Engineer: How does a binder cover a sheet where greasy side chains lie among acidic ones, without burying charges it cannot pair? That is the problem posed by this site on a C2 domain-containing protein from Brassicaceae.

The target sequence is: MRGKKIIITDEDVKLLVTIIGTIGVTNGRPYQYKVEAWTNENEKYETKVVPTEGDPEFDEELQIFQDKNFPAQSLYVDVFKTNSIGTYFVGRGVTLLPTVKGVDFYREVELSGPEETGFLQLSLNLMEFEILGYVST

The starting design, an 87-residue minibinder, is: SGRHYGPNRTPEQNAADEAELRELQRQGLQAYQDTAEGFRQARERAKREGMSPEKLRKIQLEIVDAYLEIRMGLFRQFRATARRMRQ

Folding the sequences together gives this model.
């Protein structure tokens, strides 16, 4: 089975964020869950929607572009849930980017929101490979 | 660390699972380092042989694809262990 292909750019730094699932977010009612993640407010990434009555299991990799000349220090995540009535903000988490490259760091990031206290399970890997494919002269 | 363990877990179970996570992390770092070395060797070969930029890029993309497959396998094991620790 083929996984997601890496996107090769002039910049060779990617933050690989695997959104795993939540802990203690569900109230037992059915919702459709989505996570937005970013290190730059102008470039947000999002998961697919996961419908469930329990804590969602996303198991989805997001590849977040990192400017090697202006590296971000924190990853922000927002969790949303939707039912037939509307879309609700569940909470926001913040976690530091790893400084060690090529290692997957598991994190349970506390979510802050209006009513629920729970966690988002994720993994971070700061990937940096020098792709020599294009020379500008 | 901030990791949450399930209510019925013993300290011995937690220690064993933490050791497994550290080993998976070590294997991931080794795979990353092997990939970086493969990139370096491909660049040196390209200079020595006058390889076209397009051919070099193709070789490097194949090396990255192999790394990502290894990483995905390690992630699946990591996920299974992390879920077990939560129960």
């Amino acid at each position: 089975m083929r996984g997601k292909k890496i996107i090769i750019t002039d910049e060779d730094v990617k933050l690989l964020v695997t959104i795993i699932g939540t802990i203690g977010v569900t109230n037992g009612r059915p919702y459709q869950y989505k996570v937005e993640a970013w290190t730059n407010e102008n470039e947000k990434y999002e998961t697919k929607v996961v419908p469930t009555e329990g804590d969602p299991e996303f198991d989805e990799e997001l590849q977040i572009f990192q400017d090697k000349n202006f590296p971000a220090q924190s990853l922000y995540v927002d969790v949303f849930k939707t039912n037939s009535i509307g879309t609700y903000f569940v909470g926001r988490g913040v976690t530091l980017l790893p400084t060690v490259k090529g290692v997957d760091f598991y994190r349970e990031v506390e979510l802050s929101g209006p009513e629920e206290t729970g966690f988002l399970q994720l993994s971070l890997n700061l990937m940096e490979f020098e792709i020599l494919g294009y020379v500008s002269t | 660390s901030g990791r949450h363990y399930g209510p019925n877990r013993t300290p011995e179970q937690n220690a064993a699972d933490e050791a497994e996570l550290r080993e998976l992390q070590r294997q991931g770092l080794q795979a990353y380092q092997d990939t970086a070395e493969g990139f370096r060797q491909a660049r040196e070969r390209a200079k020595r042989e006058g390889m076209s930029p397009e051919k070099l890029r193709k070789i490097q993309l194949e090396i990255v694809d192999a790394y990502l497959e290894i990483r995905m396998g390690l992630f699946r094991q990591f996920r299974a262990t992390a879920r077990r620790m939560r129960q």

Analyst: The binder meets the target's strands and neighboring loops with two helices and an N-terminal loop. All the structures and outcomes here are predicted, and none is measured.

Engineer: What happens with R71F, in the binder's second helix?

Analyst: R71 lies against the target's L16 and forms salt bridges with its E61 and D104. The mutant is predicted to bind far worse, and no reliable placement emerges. Phenylalanine probably leaves those acids without a positive partner.

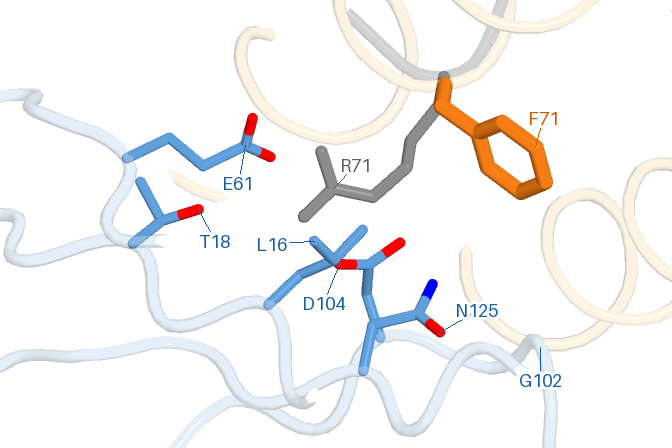
R71F overlaid on the earlier pose, with the old side chain gray, the new one orange, and target residues including L16, E61 and D104 blue. Only one of the repeated predictions is pictured each time, with dashes for its possible hydrogen bonds; the discussion ignores those that don't recur across predictions.

Engineer: And H4F, in the binder's N-terminal loop?

Analyst: H4 touches the target's F119 and hydrogen-bonds to its E108 through both backbone and side chain. Predicted binding is about the same, so the start stays. F4 finds no lasting partner, while binder F75 gains contact with target S123. The histidine seems dispensable.

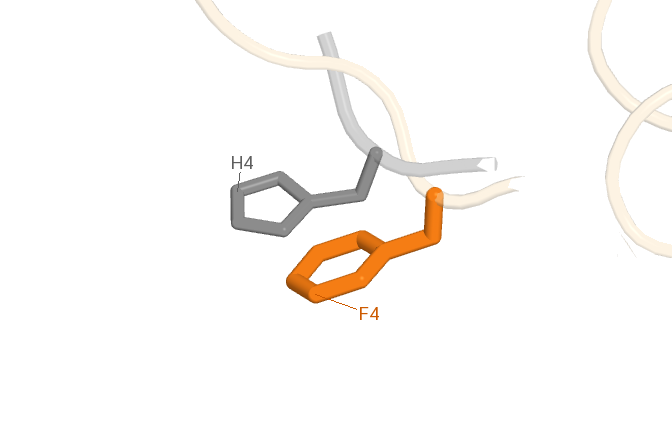
H4F, with the old binder overlaid on the new pose and no target residue near enough to draw.

Engineer: Suppose H4F comes with D65E.

Analyst: D65, in the second helix, has no stable contact with the target. Again the calculation shows no real change. E65 stays unengaged, while F4 now meets target I23 and keeps the backbone bond to E108, which needs no particular side chain.

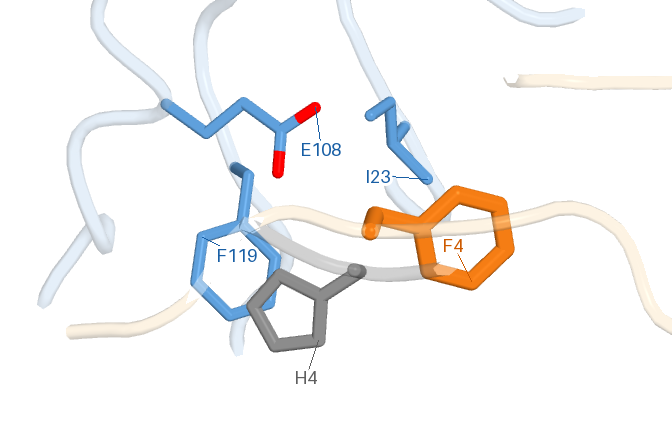
H4F beside target I23, E108 and F119.

Engineer: What about H4R with R71Y?

Analyst: These replace the histidine bonded to target E108 and the arginine bridging target E61 and D104. The pair is computed to be strongly unfavorable, with no dependable pose. Given R71F, the lost salt bridges are the likelier cause, though H4R is not tested alone.

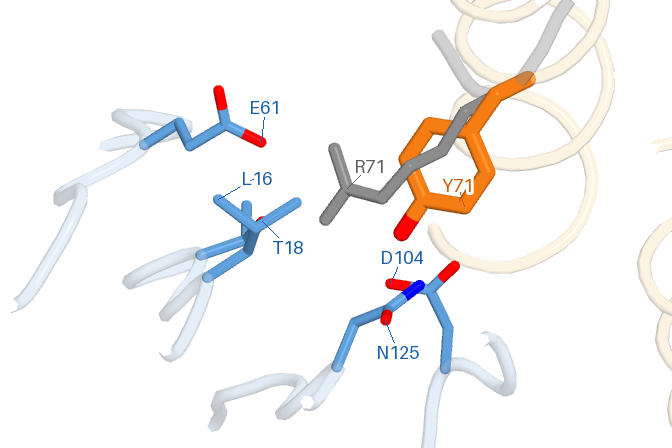
R71Y overlaid on the earlier pose, near target L16, E61 and D104.

Engineer: How do R3I and R79I fare together?

Analyst: R3, in the loop, rests on target Y106, and R79, in the second helix, pairs with target D59. The modelled interaction gets stronger, making this the best design so far. I3 still touches Y106, and I79 lies against target I20 and D59. Nonpolar packing may repay the lost salt bridge, but neither substitution can take sole credit.

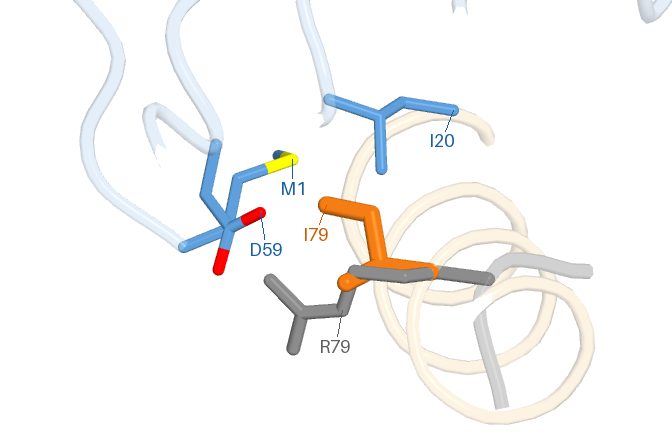
R79I with target M1, I20 and D59.

Engineer: With those carried forward, what do Q25M and T35F do in the first helix?

Analyst: Q25 touches target V103 and hydrogen-bonds to the backbone of D104, while T35 meets target F129. The mutant is heavily disfavored by the calculation. M25 reaches target F105 but loses the hydrogen bond. F35 covers target M127 and F129, while binder Y32 and Y67 lose F129. Either the missing bond or crowding could be responsible.

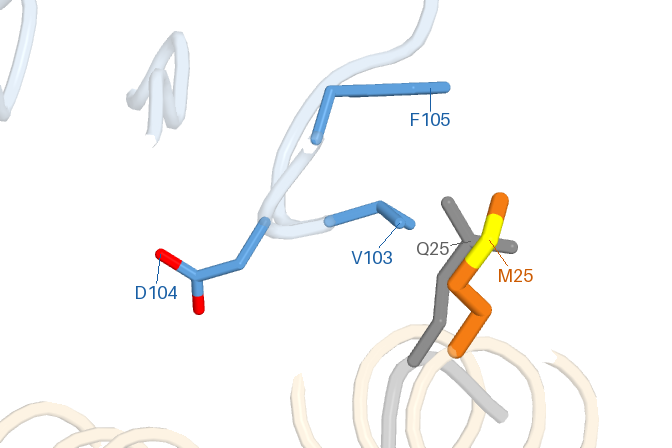
Q25M with target V103, D104 and F105.

Engineer: And Y32E combined with D65N?

Analyst: Y32, in the first helix, nestles among target K101, G102, M127 and F129 and bonds to the backbone of E128. D65 only grazes target K5. This is expected to hurt greatly, and the binder has no convincing placement. I suspect glutamate cannot replace the ring's packing, although D65N may contribute.

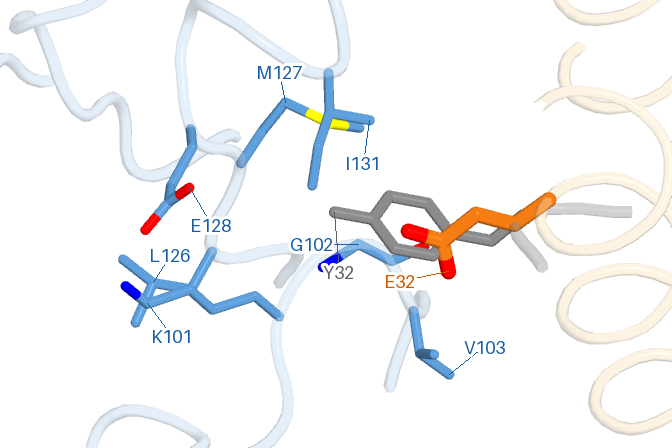
Y32E among target residues including K101, G102, M127 and E128.

Engineer: What if I3R restores the loop's arginine, alongside R83N?

Analyst: I3 touches target Y106, and R83, late in the second helix, forms salt bridges with target E57 and D59. The modelled interaction gets weaker. R3 hardly reaches Y106, and N83 hydrogen-bonds to target Q121 instead of the acids. Looser loop packing or lost charge pairing might explain it.

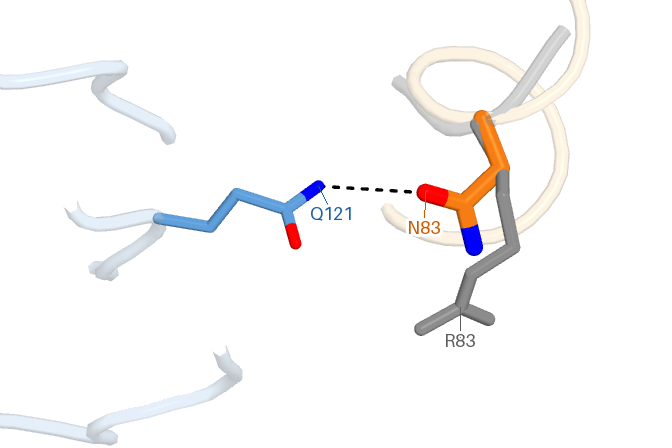
R83N near target Q121, with the old binder overlaid on the new pose.

Engineer: What does a small polar residue do, as in R71T?

Analyst: It replaces the arginine spanning target L16, E61 and D104. Predicted binding is much worse, without a trustworthy pose. Since a small residue fares as badly as the rings, bulk alone is an unlikely explanation. The site appears to need reach and positive charge.

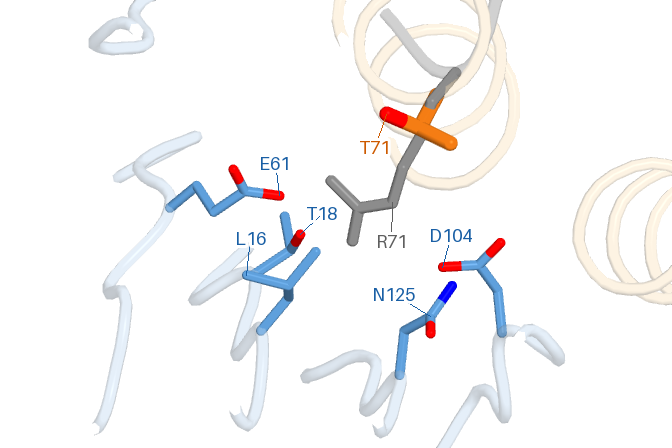
R71T overlaid on the earlier pose, near target L16, E61 and D104.

Engineer: How about L29F and A36F in the first helix?

Analyst: L29 sits on target V103, and A36 skims target F129. The computed result is about level, so neither is kept. F29 retains V103 and F36 engages F129, but binder F39 loses target I131, and binder R43 loses its bond to target E130's backbone. Gains and losses may cancel.

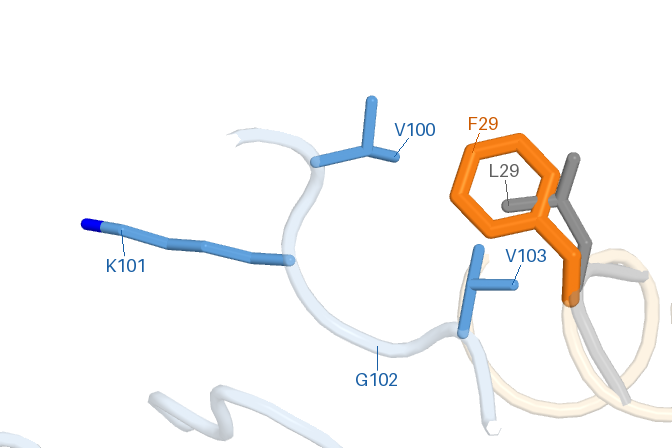
L29F beside target V100, K101, G102 and V103.

Engineer: And F39D with P53T?

Analyst: F39, in the first helix, lies across target F129, E130 and I131. P53, early in the second, brushes target L132. The modelled interaction is essentially unchanged. D39 scarcely reaches E130, while T53 settles against L132. The contacts do not readily explain why losing the ring costs so little.

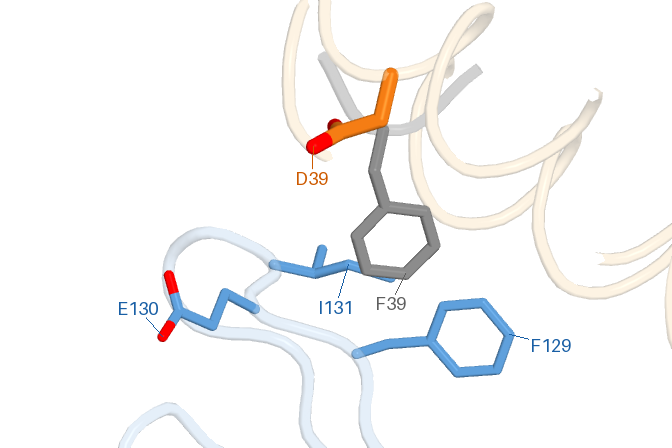
F39D with target F129, E130 and I131.

Engineer: What comes of R57K plus R83I?

Analyst: In the second helix, R57 has a glancing contact with target I131, and R83 pairs with target E57 and D59. The calculation is indifferent, and the best design so far stands. K57 forms a salt bridge with target D10, while I83 has no regular partner. Either the new bridge compensates, or those of R83 matter little.

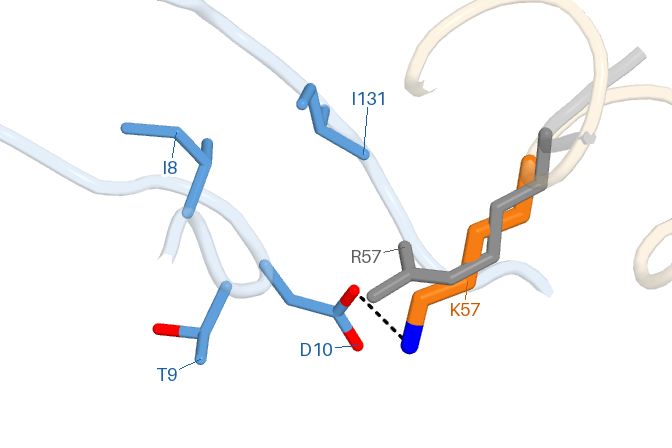
R57K with target I8, T9, D10 and I131.

Engineer: What about A36V together with R71Y?

Analyst: A36 just reaches target F129, and R71 bridges target E61 and D104. The mutant is computed to be highly unfavorable and has no settled pose. Every mutant lacking R71 behaves this way, which points to the arginine more than to A36V.

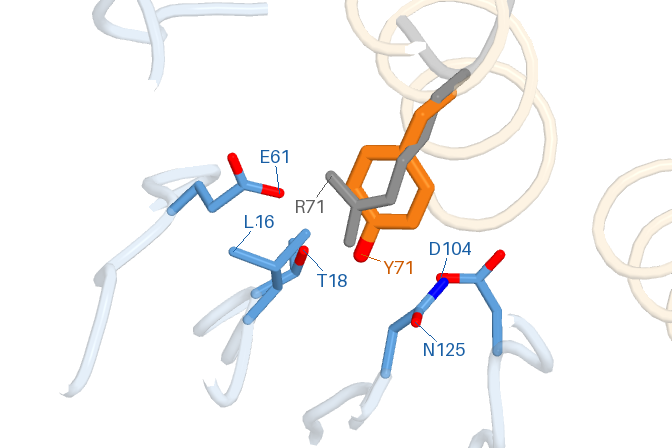
R71Y overlaid on the earlier pose, among target L16, T18, E61, D104 and N125.

Engineer: And Q25F with P53I?

Analyst: Q25 contacts target V103 and bonds to the backbone of D104, while P53 lightly touches target L132. This mutant is predicted to bind worse. F25 lies against target V103 and F105, and I53 meets target G133. Both replacements of Q25 trade a hydrogen bond for packing, suggesting the bond matters, though neither occurs alone.

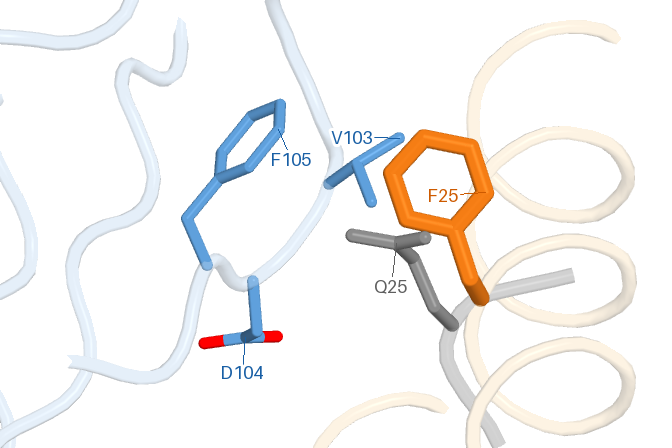
Q25F with target V103, D104 and F105.

Engineer: What does Y67W do in the second helix?

Analyst: Y67 leans on target F129. Predicted binding hardly moves, so tyrosine stays. W67 touches target M127 as well as F129. Elsewhere, binder F78 gains target F105 and binder I3 loses target Y106. There seems to be room for a larger ring, but no reward.

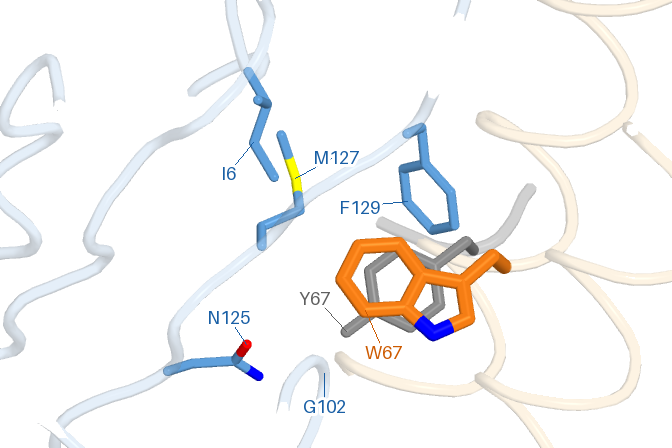
Y67W among target residues including N125, M127 and F129.

Engineer: And G28Y in the first helix?

Analyst: G28 makes only faint contact with target G102. The substitution is expected to hurt, even though Y28 lies against target V103 and D104. Glycine may let the helix approach that loop closely, but the contacts alone do not explain the loss.

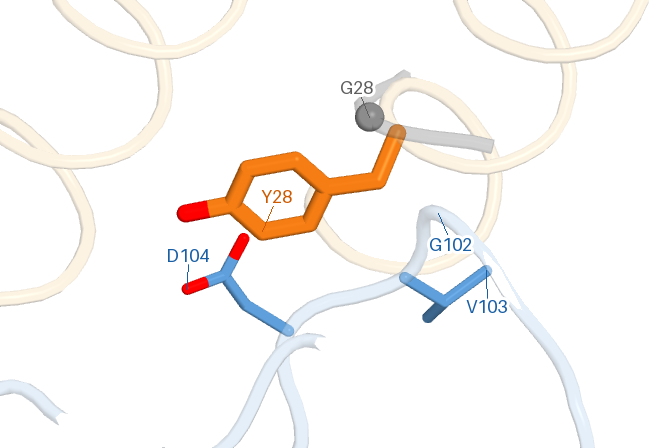
G28Y beside target G102, V103 and D104.

Engineer: How does A82I fare?

Analyst: A82, late in the second helix, sits against target I20 and Y106. The modelled interaction gets much stronger, and this becomes the best design so far. I82 contacts Y106, while binder H4 gains target I23, and binder L68 and R71 gain target M127. The larger nonpolar side chain may seat the whole binder better, since it adds no partner of its own.

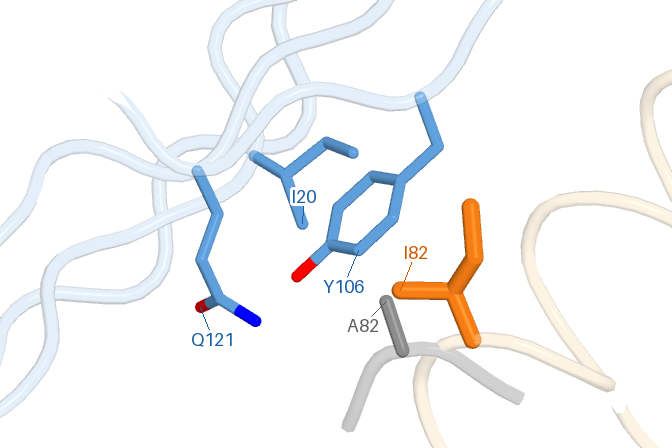
A82I with target I20, Y106 and Q121.

Engineer: On that background, what about P53D and L61I?

Analyst: In this design P53 touches target Y134, and L61, also in the second helix, touches target I131. The pair is computed to be roughly neutral and is not kept. D53 only skims target L132, and I61 only skims I131, so close packing at these positions seems unnecessary.

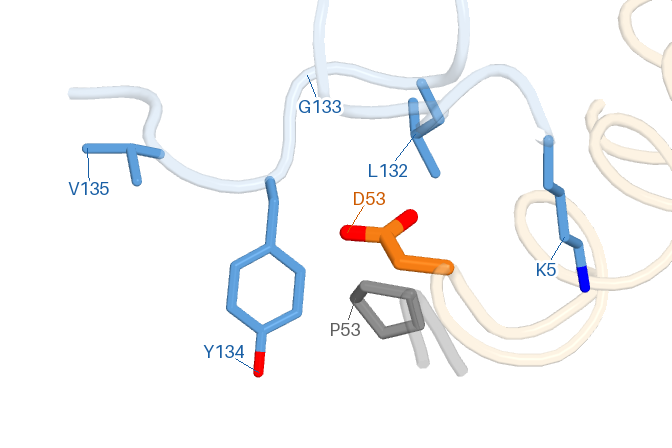
P53D near target residues including L132, G133 and Y134.

Engineer: And A36F with F75H?

Analyst: A36 now has no persistent contact, and F75, in the second helix, covers target T18, D104 and S123. The mutant is favored by the calculation, and both substitutions are kept. F36 meets target F129. H75 touches target M1 and hydrogen-bonds to T18 and D104, so a polar ring plausibly suits this polar patch. A36F made no difference alongside L29F, but that does not isolate F75H here.

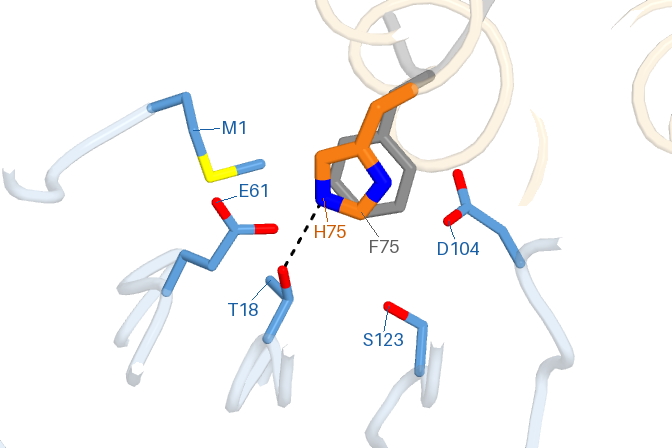
F75H with target M1, T18, E61, D104 and S123.

Engineer: Which design comes out best overall?

Analyst: The one carrying R3I, A36F, F75H, R79I and A82I. It is predicted to bind far better than the start, and its interface is modelled with confidence.

Its sequence is: SGIHYGPNRTPEQNAADEAELRELQRQGLQAYQDTFEGFRQARERAKREGMSPEKLRKIQLEIVDAYLEIRMGLHRQFIATIRRMRQ

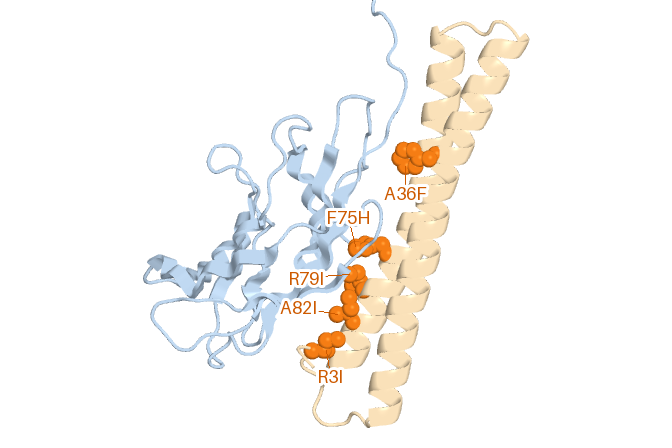
The whole final complex, with the target pale blue, the binder pale orange, and side chains that differ from the start as orange spheres.

Engineer: So what does this target want from a binder?

Analyst: The predictions favor a long, positive side chain at binder position 71, where arginine pairs with target E61 and D104. They also favor nonpolar packing near target I20 and Y106, most clearly from isoleucine at binder position 82. Paired substitutions lend less certain support to isoleucine at 79, a hydrogen-bonding ring at 75, and aromatics at 32 and 36 around target F129. They likewise support keeping the bonds that binder Q25 and Y32 make to the target's backbone.

Binder positions 4, 53, 61 and 65 look more forgiving, and 67 accepts tyrosine or tryptophan. The calculations argue against removing R71, placing a large ring at 28 and, more tentatively, putting an acid at 32 or greasy bulk at 25 and 35. They favor added packing where it leaves the binder's central salt bridges and its bonds from Q25 and Y32 in place.